Client: This site puts exposed aromatic and aliphatic side chains next to glutamates and a glycine-rich loop. How does a binder cover the greasy parts while satisfying the polar ones? The target is a DUF3617 domain-containing protein from Alphaproteobacteria.

Target sequence: MLRPGLSIAVLVLALAGCGQASQPIRPGEWEISRSEGARNGPGKLRSSSTRCFRNPSREADPSRKIVLEMIGSDRCDAGKVRVSGGRISGALQCPEFYAFSAHEEPTRGRYSAESVEMTVDMPVFGHVLRQTMTARRVGDC

Starting minibinder: MNEKVEEILSKHPKLKEYLTGRISEFPSLDLLGEVLEFFVNPPKTEEDKEKEKEKLKKKYDKEEVEDVFLNIAAIAHQVYLFQ

A model of the two together, with the target as the first chain:
């Protein structure tokens, strides 16, 4: 037996590191805030809205469906966006539009039952244009 | 209002809706018009897009060109992809 106390300490640290299970997003009324722009100046976009998100099929975990509705990009393919375990990752696959060729928009964030915080990044001619979205559940529909 | 800006926006109603009442926020209507033209009728290759942007930086202030490009990019991004 090399070190009984060391083995116990390792198990305790591993258990302390096995944290909190993520909770599915709760359907309901949510306030969504968005901002996008490289600087404070003309053209920097800020918006806020309230929207009701429902789970009529009564899925056990509607988080992915609700996050994709919050993103609201009908024109981008979200098939490679993962929403699981309290995390959002992957990228939107977006078509050509205006001066931009078809491209990816890296997407990442975190969620809980009553909050979402995420970013979507678009490449713009040597810069990255970051859209930030925060959402909080404010009640029932 | 610059005639080129009005012509472009008349053909792009969602951009016009977003920019209506905000034109005066831009440092130069001539620059705004050239950047709008770039976005609605872009060069075919990424190399030619970069060349055109660099050409504008020789004609106008470099920081103003960057700011107008990023601001119109943000508007186009929202108008076209996110609704």
């Amino acid at each position: 037996m090399l070190r009984p106390g060391l083995s116990i300490a390792v198990l305790v640290l591993a258990l302390a590191g096995c944290g909190q299970a993520s909770q599915p997003i709760r359907p309901g009324e949510w306030e969504i805030s968005r901002s996008e722009g490289a600087r404070n100046g003309p053209g920097k976009l800020r918006s806020s809205s309230t929207r009701c998100f429902r789970n009529p099929s009564r899925e056990a975990d509607p988080s992915r469906k609700i996050v994709l509705e919050m993103i609201g990009s009908d024109r981008c393919d979200a098939g490679k966006v993962r929403v699981s375990g309290g995390r959002i990752s992957g990228a939107l696959q977006c078509p050509e539009f205006y001066a931009f060729s078809a491209h990816e928009e890296p997407t990442r964030g975190r969620y809980s039952a009553e909050s979402v915080e995420m970013t979507v990044d678009m490449p713009v001619f040597g810069h990255v244009l970051r859209q930030t979205m925060t959402a909080r559940r404010v009640g029932d529909c | 209002m610059n005639e080129k800006v009005e012509e472009i926006l008349s053909k792009h109603p969602k951009l016009k809706e977003y920019l209506t009442g905000r034109i005066s926020e831009f440092p130069s209507l001539d620059l705004l018009g050239e950047v709008l033209e770039f976005f609605v009728n872009p060069p075919k290759t990424e190399e030619d897009k970069e060349k055109e942007k660099e050409k504008l930086k020789k004609k106008y202030d470099k920081e103003e060109v960057e700011d107008v490009f990023l601001n119109i990019a943000a508007i186009a991004h929202q108008v076209y992809l996110f609704q």

Consultant: It relies mostly on its fifth helix, which meets target Phe97, Tyr98 and Phe100 and offers hydrogen bonds to target Glu36 and Glu105. Every structure here, and every gain, loss or tie, is estimated by computation and not measured. Each mutant is compared with the parent sequence, the best binder design so far, and its substitutions carry forward only if it improves on that parent.

Client: What does Lys49Glu + Ala76Asn + Phe82Tyr do?

Consultant: It is predicted to bind worse. Binder Lys49 donates a hydrogen bond to the target's Ala99 backbone, which glutamate cannot do. Asn76 stays against target Tyr98, and Tyr82 gains a hydrogen bond to target Glu105. The lost donor may matter, but the substitutions are not separated.

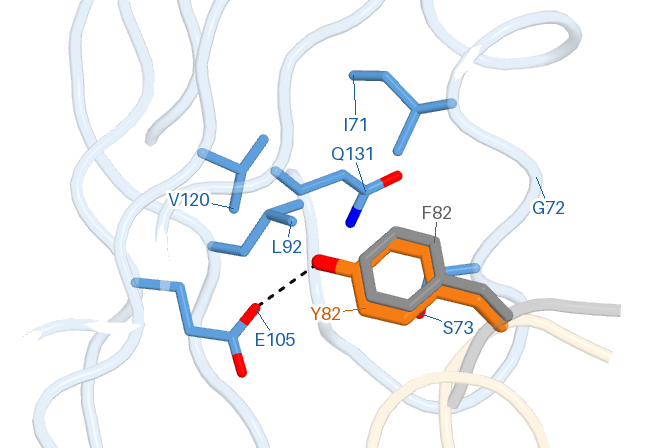
Phe82Tyr near target Ile71, Ser73 and Glu105, with the old side chain gray, the new one orange and target residues blue. Here and below, any dashes link polar atoms that lie close in one sampled model; the description keeps to bonds found in a majority of the models.

Client: And Glu46Met + Lys49Ala + Ala74Val?

Consultant: This mutant is also predicted to bind worse. Shedding polar groups in the binder's fourth helix removes hydrogen bonds to target Ser101 and Ala99. Val74 additionally reaches target Gly43 and Leu45, apparently without compensating.

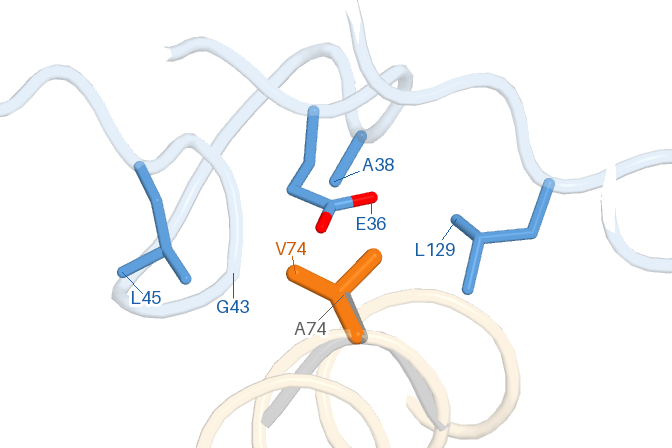
Ala74Val among target Glu36, Gly43, Leu45 and Leu129.

Client: What about Asn71Thr + Ala76Phe + Phe82Tyr?

Consultant: Predicted binding is about the same. Thr71 keeps target Pro42 but leaves Gly43, Phe76 spans target Tyr98 and Phe100, and Tyr82 again bonds to target Glu105. Binder Phe39 loses its backbone hydrogen bond to target Ala99, so gains and losses may cancel.

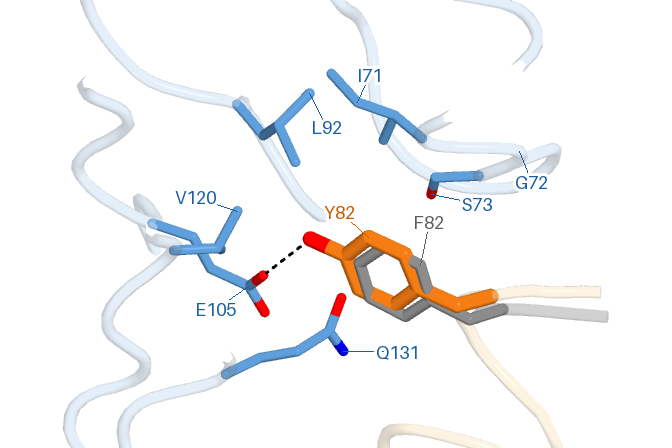
Phe82Tyr with target Ile71, Ser73, Leu92 and Glu105.

Client: How does Phe38Tyr + Lys49Arg + Leu70Met fare?

Consultant: It is predicted to bind about as well as the parent sequence. Each substitution preserves its basic chemistry. Tyr38 still covers target Ala99 and Phe125, Arg49 still donates to the Ala99 backbone, and Met70 remains on target Val124 and His127, trading Ala38 for Leu129.

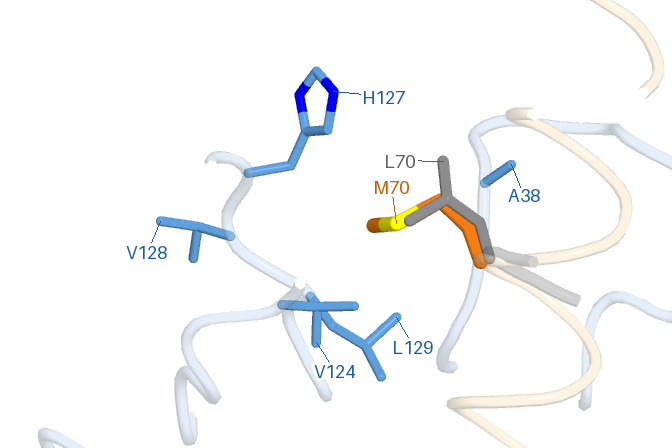
Leu70Met beside target Ala38, Val124, His127 and Leu129.

Client: What happens with Ala73Lys?

Consultant: That mutant is predicted to bind far worse, and no reliable complex emerges. The methyl of binder Ala73 nestles against target Phe100 and Val124. A long, charged lysine probably finds neither room nor a polar partner there.

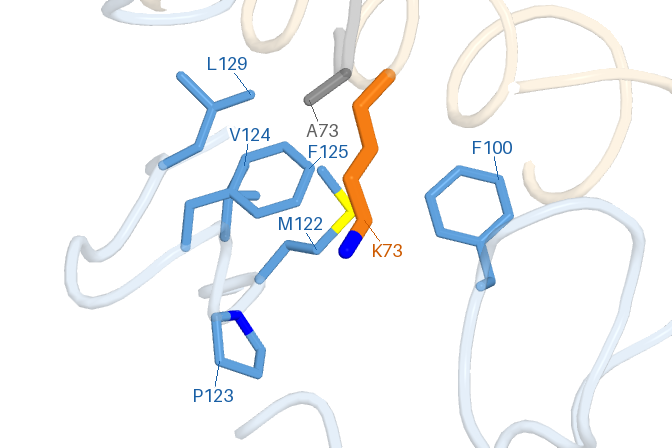
Ala73Lys near target Phe100, Met122 and Val124.

Client: And Leu15Gln + Glu66Gly + Phe82Tyr?

Consultant: It too is predicted to bind far worse. Gln15 replaces nonpolar contact with target Tyr98 by a hydrogen bond, Gly66 gives up a light touch on target His127, and binder His77 loses its bond to target Glu36. Tyr82 bonds to target Glu105 as it does in an earlier neutral mutant, so suspicion falls on the other substitutions. Glycine may loosen the fifth helix.

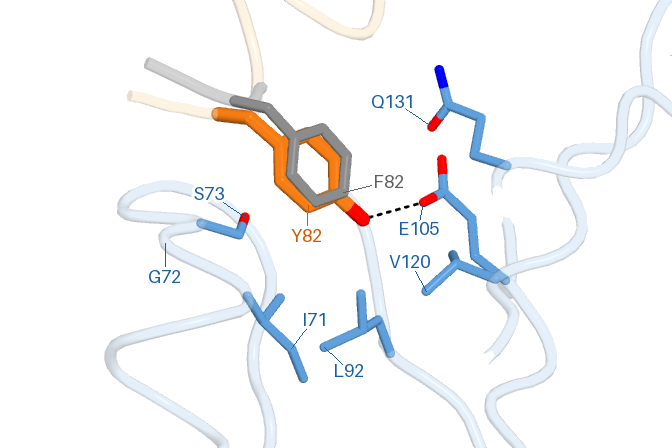
Phe82Tyr alongside target Ile71, Ser73 and Glu105.

Client: What does Arg22Lys do?

Consultant: It is predicted to bind better and becomes the parent sequence. Arginine in this binder loop grazes target Pro42, Lys44 and Leu45, whereas lysine only brushes Leu45. The salt bridge from binder Asp67 to target Arg39 also disappears. These contacts do not explain the gain.

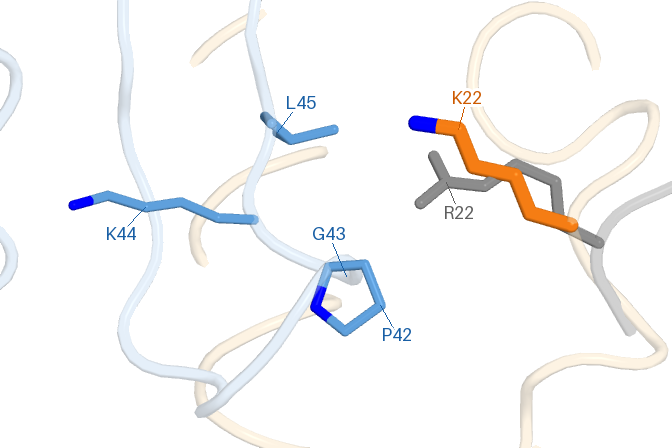
Arg22Lys next to target Pro42, Lys44 and Leu45.

Client: How about Ala74Tyr + His77Ala + Tyr80Asn?

Consultant: The prediction is that it binds worse. Ala77 cannot make histidine's hydrogen bonds to target Glu36 and Glu105. Asn80 finds polar partners in target Ser73 and Arg75, but abandons the ring's contacts with Cys76, Cys94 and Phe100. Tyr74 leaves target Glu36 for Gly43, Val124 and Leu129. Any of these could contribute.

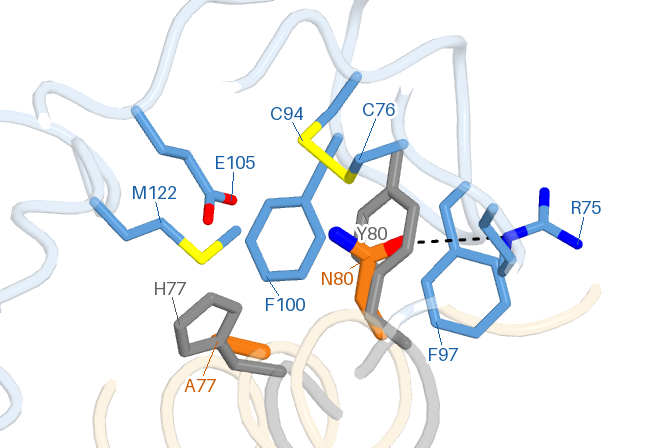
Tyr80Asn and His77Ala with target Arg75, Phe97, Phe100 and Glu105.

Client: And Tyr80Phe?

Consultant: Predicted binding is essentially unchanged. Phenylalanine still lies against target Arg75, Cys76, Cys94 and Phe97, exchanging Phe100 for Pro95. The ring seems to do the work here, with the hydroxyl dispensable.

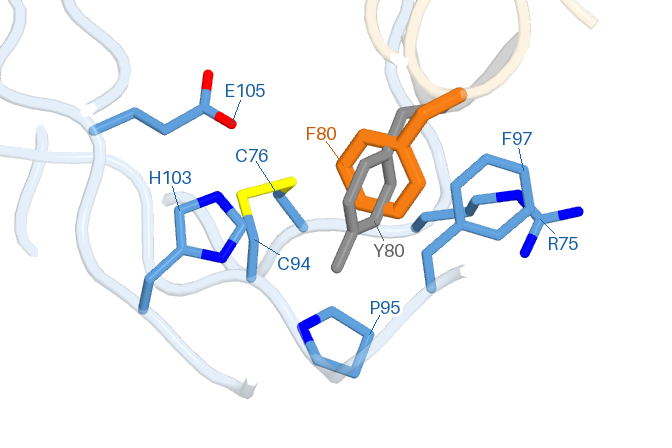
Tyr80Phe against target Arg75, Cys76, Cys94, Pro95 and Phe97.

Client: What comes of Phe26Leu + Phe39Ala + Leu70Phe?

Consultant: This mutant is predicted to bind far worse. Ala39 keeps the backbone hydrogen bond to target Ala99, but the ring that covers target Ala99, Phe100 and Phe125 is gone, a plausible cost. The bulkier Phe70 spreads toward target Gly37 and Arg39. Binder position 26 has no lasting contact either way, though it could affect the fold.

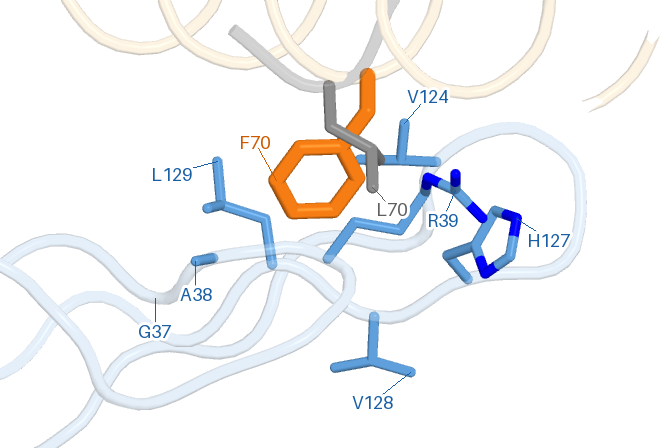
Leu70Phe among target Gly37, Ala38, Arg39, His127 and Leu129.

Client: What about Lys22Leu + Lys53Gln + Ala74Lys?

Consultant: It is predicted to bind worse. Leu22 drifts from target Leu45, while Gln53 settles on target Phe125. Lys74 lies along target Glu36, Gly37 and Ala38 but forms no salt bridge, so it may be a poorly compensated charge in the interface.

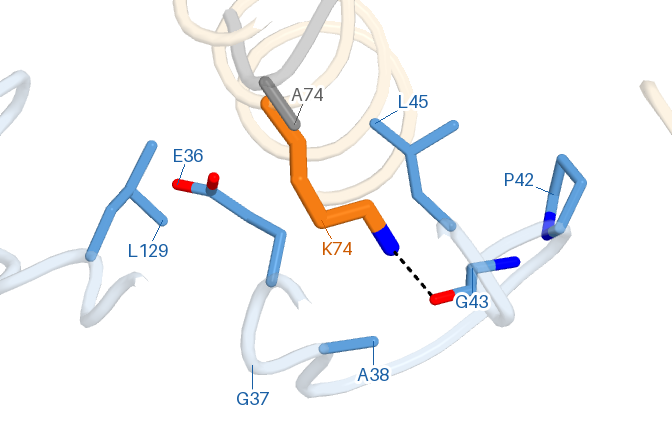
Ala74Lys near target Glu36, Gly37 and Ala38.

Client: And Phe39Ser + Glu63Asp + Val79Phe?

Consultant: Again, it is predicted to bind worse. Small, polar Ser39 only skims target Tyr98 and Ala99, losing both the ring's coverage and the backbone hydrogen bond. Phe79 meets target Tyr98 where valine meets Phe97, and binder position 63 stays out of contact. Both mutants lacking binder Phe39 decline, which suggests that ring matters.

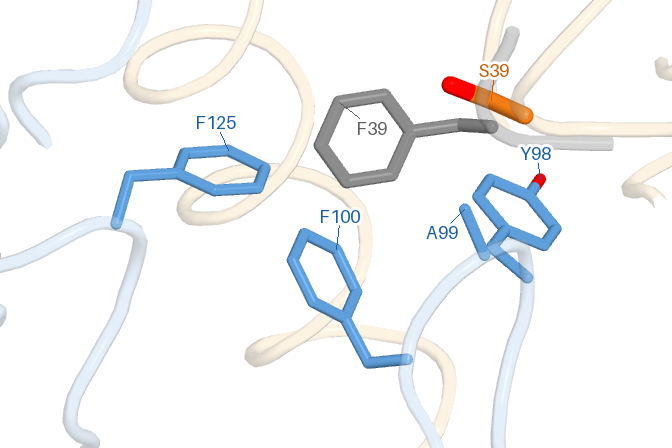
Phe39Ser facing target Tyr98, Ala99, Phe100 and Phe125.

Client: How does Pro42Thr + Lys53Pro + Glu66Val compare?

Consultant: It is predicted to bind much like the parent sequence. Thr42 keeps target Tyr98 but loses Ala99, Pro53 rests on target Phe125, and Val66 replaces a hydrogen bond to target His127 with nonpolar contact. Binder Phe39 and Lys49 lose their bonds to the target's Ala99 backbone, so those are apparently not indispensable.

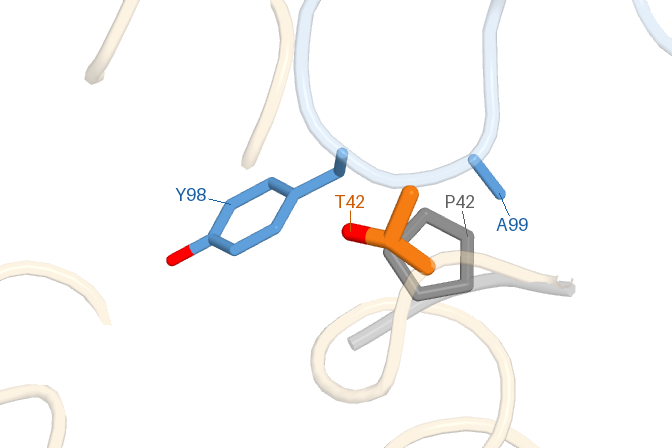
Pro42Thr beside target Tyr98 and Ala99.

Client: What does Asn71Ser do?

Consultant: The predicted effect is neutral. Asparagine only grazes target Gly43, while the shorter serine sits against target Pro42 and hydrogen-bonds to its backbone. Binder Leu81 loses a backbone bond to target Ser73, perhaps offsetting that.

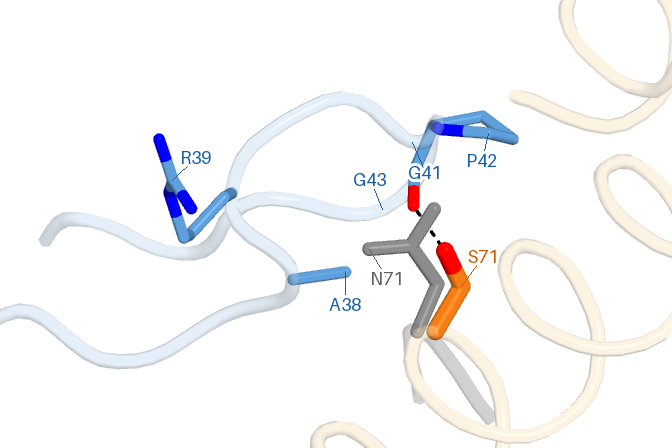
Asn71Ser by target Gly41, Pro42 and Gly43.

Client: And Leu15Arg + Tyr80Asn + Gln83Asp?

Consultant: It is predicted to bind far worse, with no trustworthy placement on the target, so only the old contacts offer clues. Binder Leu15 touches target Tyr98, and binder Tyr80 covers the patch around target Phe97; both become polar. Asp83 could also bring a negative charge close to target Asp74.

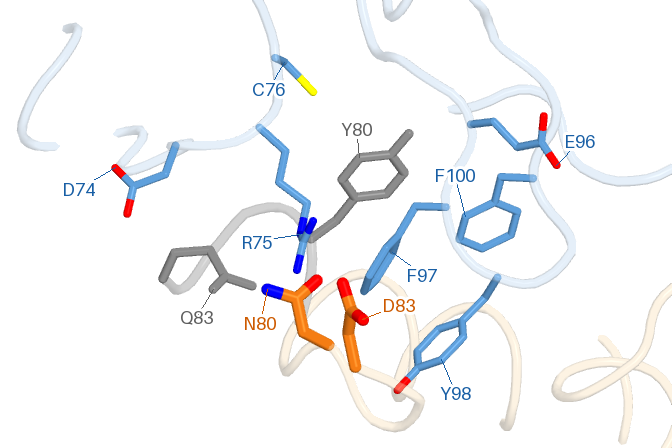
Tyr80Asn and Gln83Asp laid onto the earlier design's pose, near target Asp74, Arg75 and Phe97.

Client: What about Phe26Tyr + Lys53Arg + Gln83Asn?

Consultant: This mutant is predicted to bind better, and all its substitutions enter the parent sequence. Arg53 lies against target Phe125, which lysine only brushes, and arginine's flat, charged group suits an aromatic face. Yet glutamine and proline reach Phe125 in mutants that do not improve, so touching it is not enough. Tyr26 has no persistent contact and Asn83 lets go of target Asp74, leaving the cause uncertain.

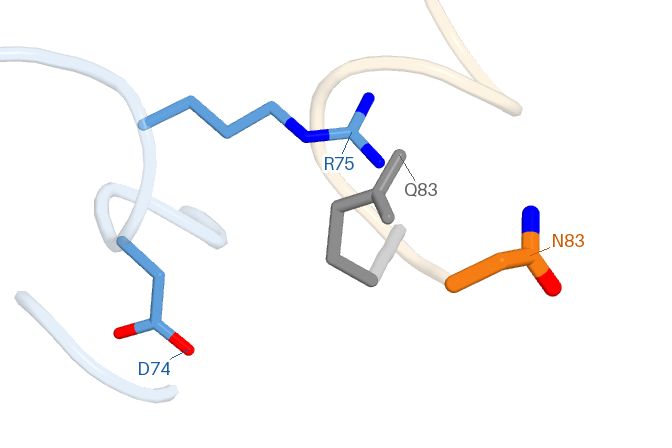
Gln83Asn near target Asp74 and Arg75.

Client: How does Leu81Phe fare?

Consultant: Predicted binding stays about level. Leucine makes only glancing contacts in this parent, while phenylalanine meets target Cys76, Cys94, Phe97, Phe100 and His103. However, binder Leu15 and Ala76 come away from target Tyr98. The larger ring may redistribute contact more than add to it.

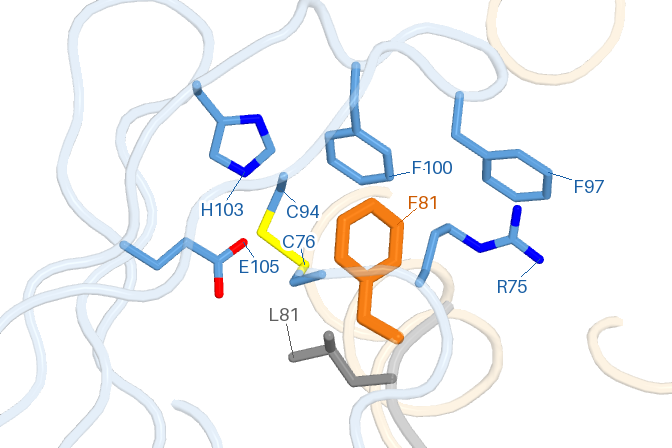
Leu81Phe among target Cys76, Cys94, Phe97, Phe100 and His103.

Client: And Glu66Asp + Asn71Ser + Tyr80Phe?

Consultant: It is predicted to bind better and replaces the parent sequence. Asp66 keeps the hydrogen bond to target His127 and also rests against it, Ser71 bonds to the target's Pro42 backbone, and Phe80 retains the patch around target Phe97. Binder Lys22 and Glu25 gain bonds to the backbone of target Lys44 and Gly43. Asn71Ser and Tyr80Phe are each neutral alone in an earlier parent, so the gain may come from Asp66, the combination or the changed background.

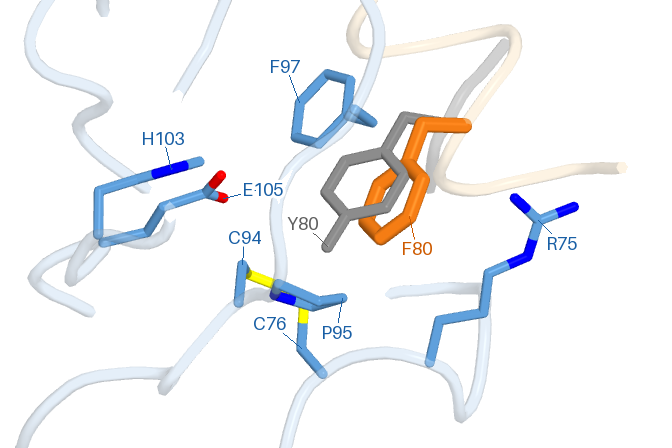
Tyr80Phe with target Arg75, Cys76, Cys94, Pro95 and Phe97.

Client: Which design is best overall?

Consultant: That last one, carrying Arg22Lys + Phe26Tyr + Lys53Arg + Glu66Asp + Asn71Ser + Tyr80Phe + Gln83Asn. It is predicted to bind far better than the starting design, with a confidently modelled interface.

Final sequence: MNEKVEEILSKHPKLKEYLTGKISEYPSLDLLGEVLEFFVNPPKTEEDKEKEREKLKKKYDKEEVDDVFLSIAAIAHQVFLFN

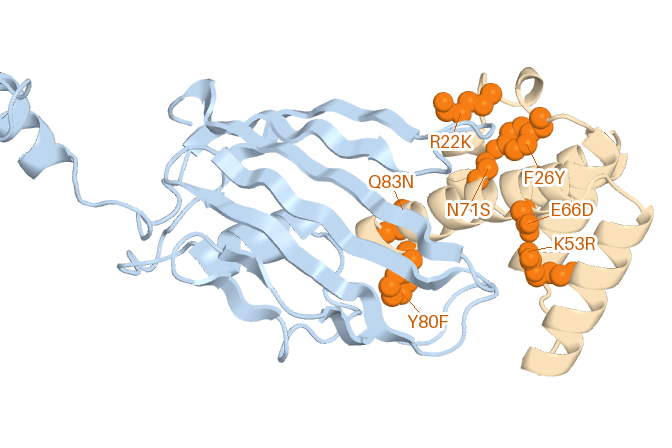
The whole final complex, with the target pale blue, the binder pale orange and side chains that differ from the start as orange spheres.

Client: So what does this target want from a binder?

Consultant: The predictions favor nonpolar coverage of its aromatic patches: binder Phe39 over target Ala99 and Phe100, a ring at binder position 80 by target Phe97, and binder Leu15 against target Tyr98. They favor small residues at binder positions 73 and 74, with leucine or methionine at 70.

Among polar contacts, they favor keeping binder His77 bonded to target Glu36 and Glu105, and lysine or arginine at binder position 49 near the target's Ala99 backbone. The best design also has Lys22 and Ser71 bonded to the target's glycine-rich loop, Arg53 on target Phe125 and Asp66 at target His127.

The clearest thing to avoid is lysine at binder position 73. The predictions also disfavor shrinking the rings at 39 and 80, making position 15 polar and enlarging Ala74, though that evidence comes from combined substitutions. Extra hydrogen bonds or bulk alone bring no dependable predicted gain.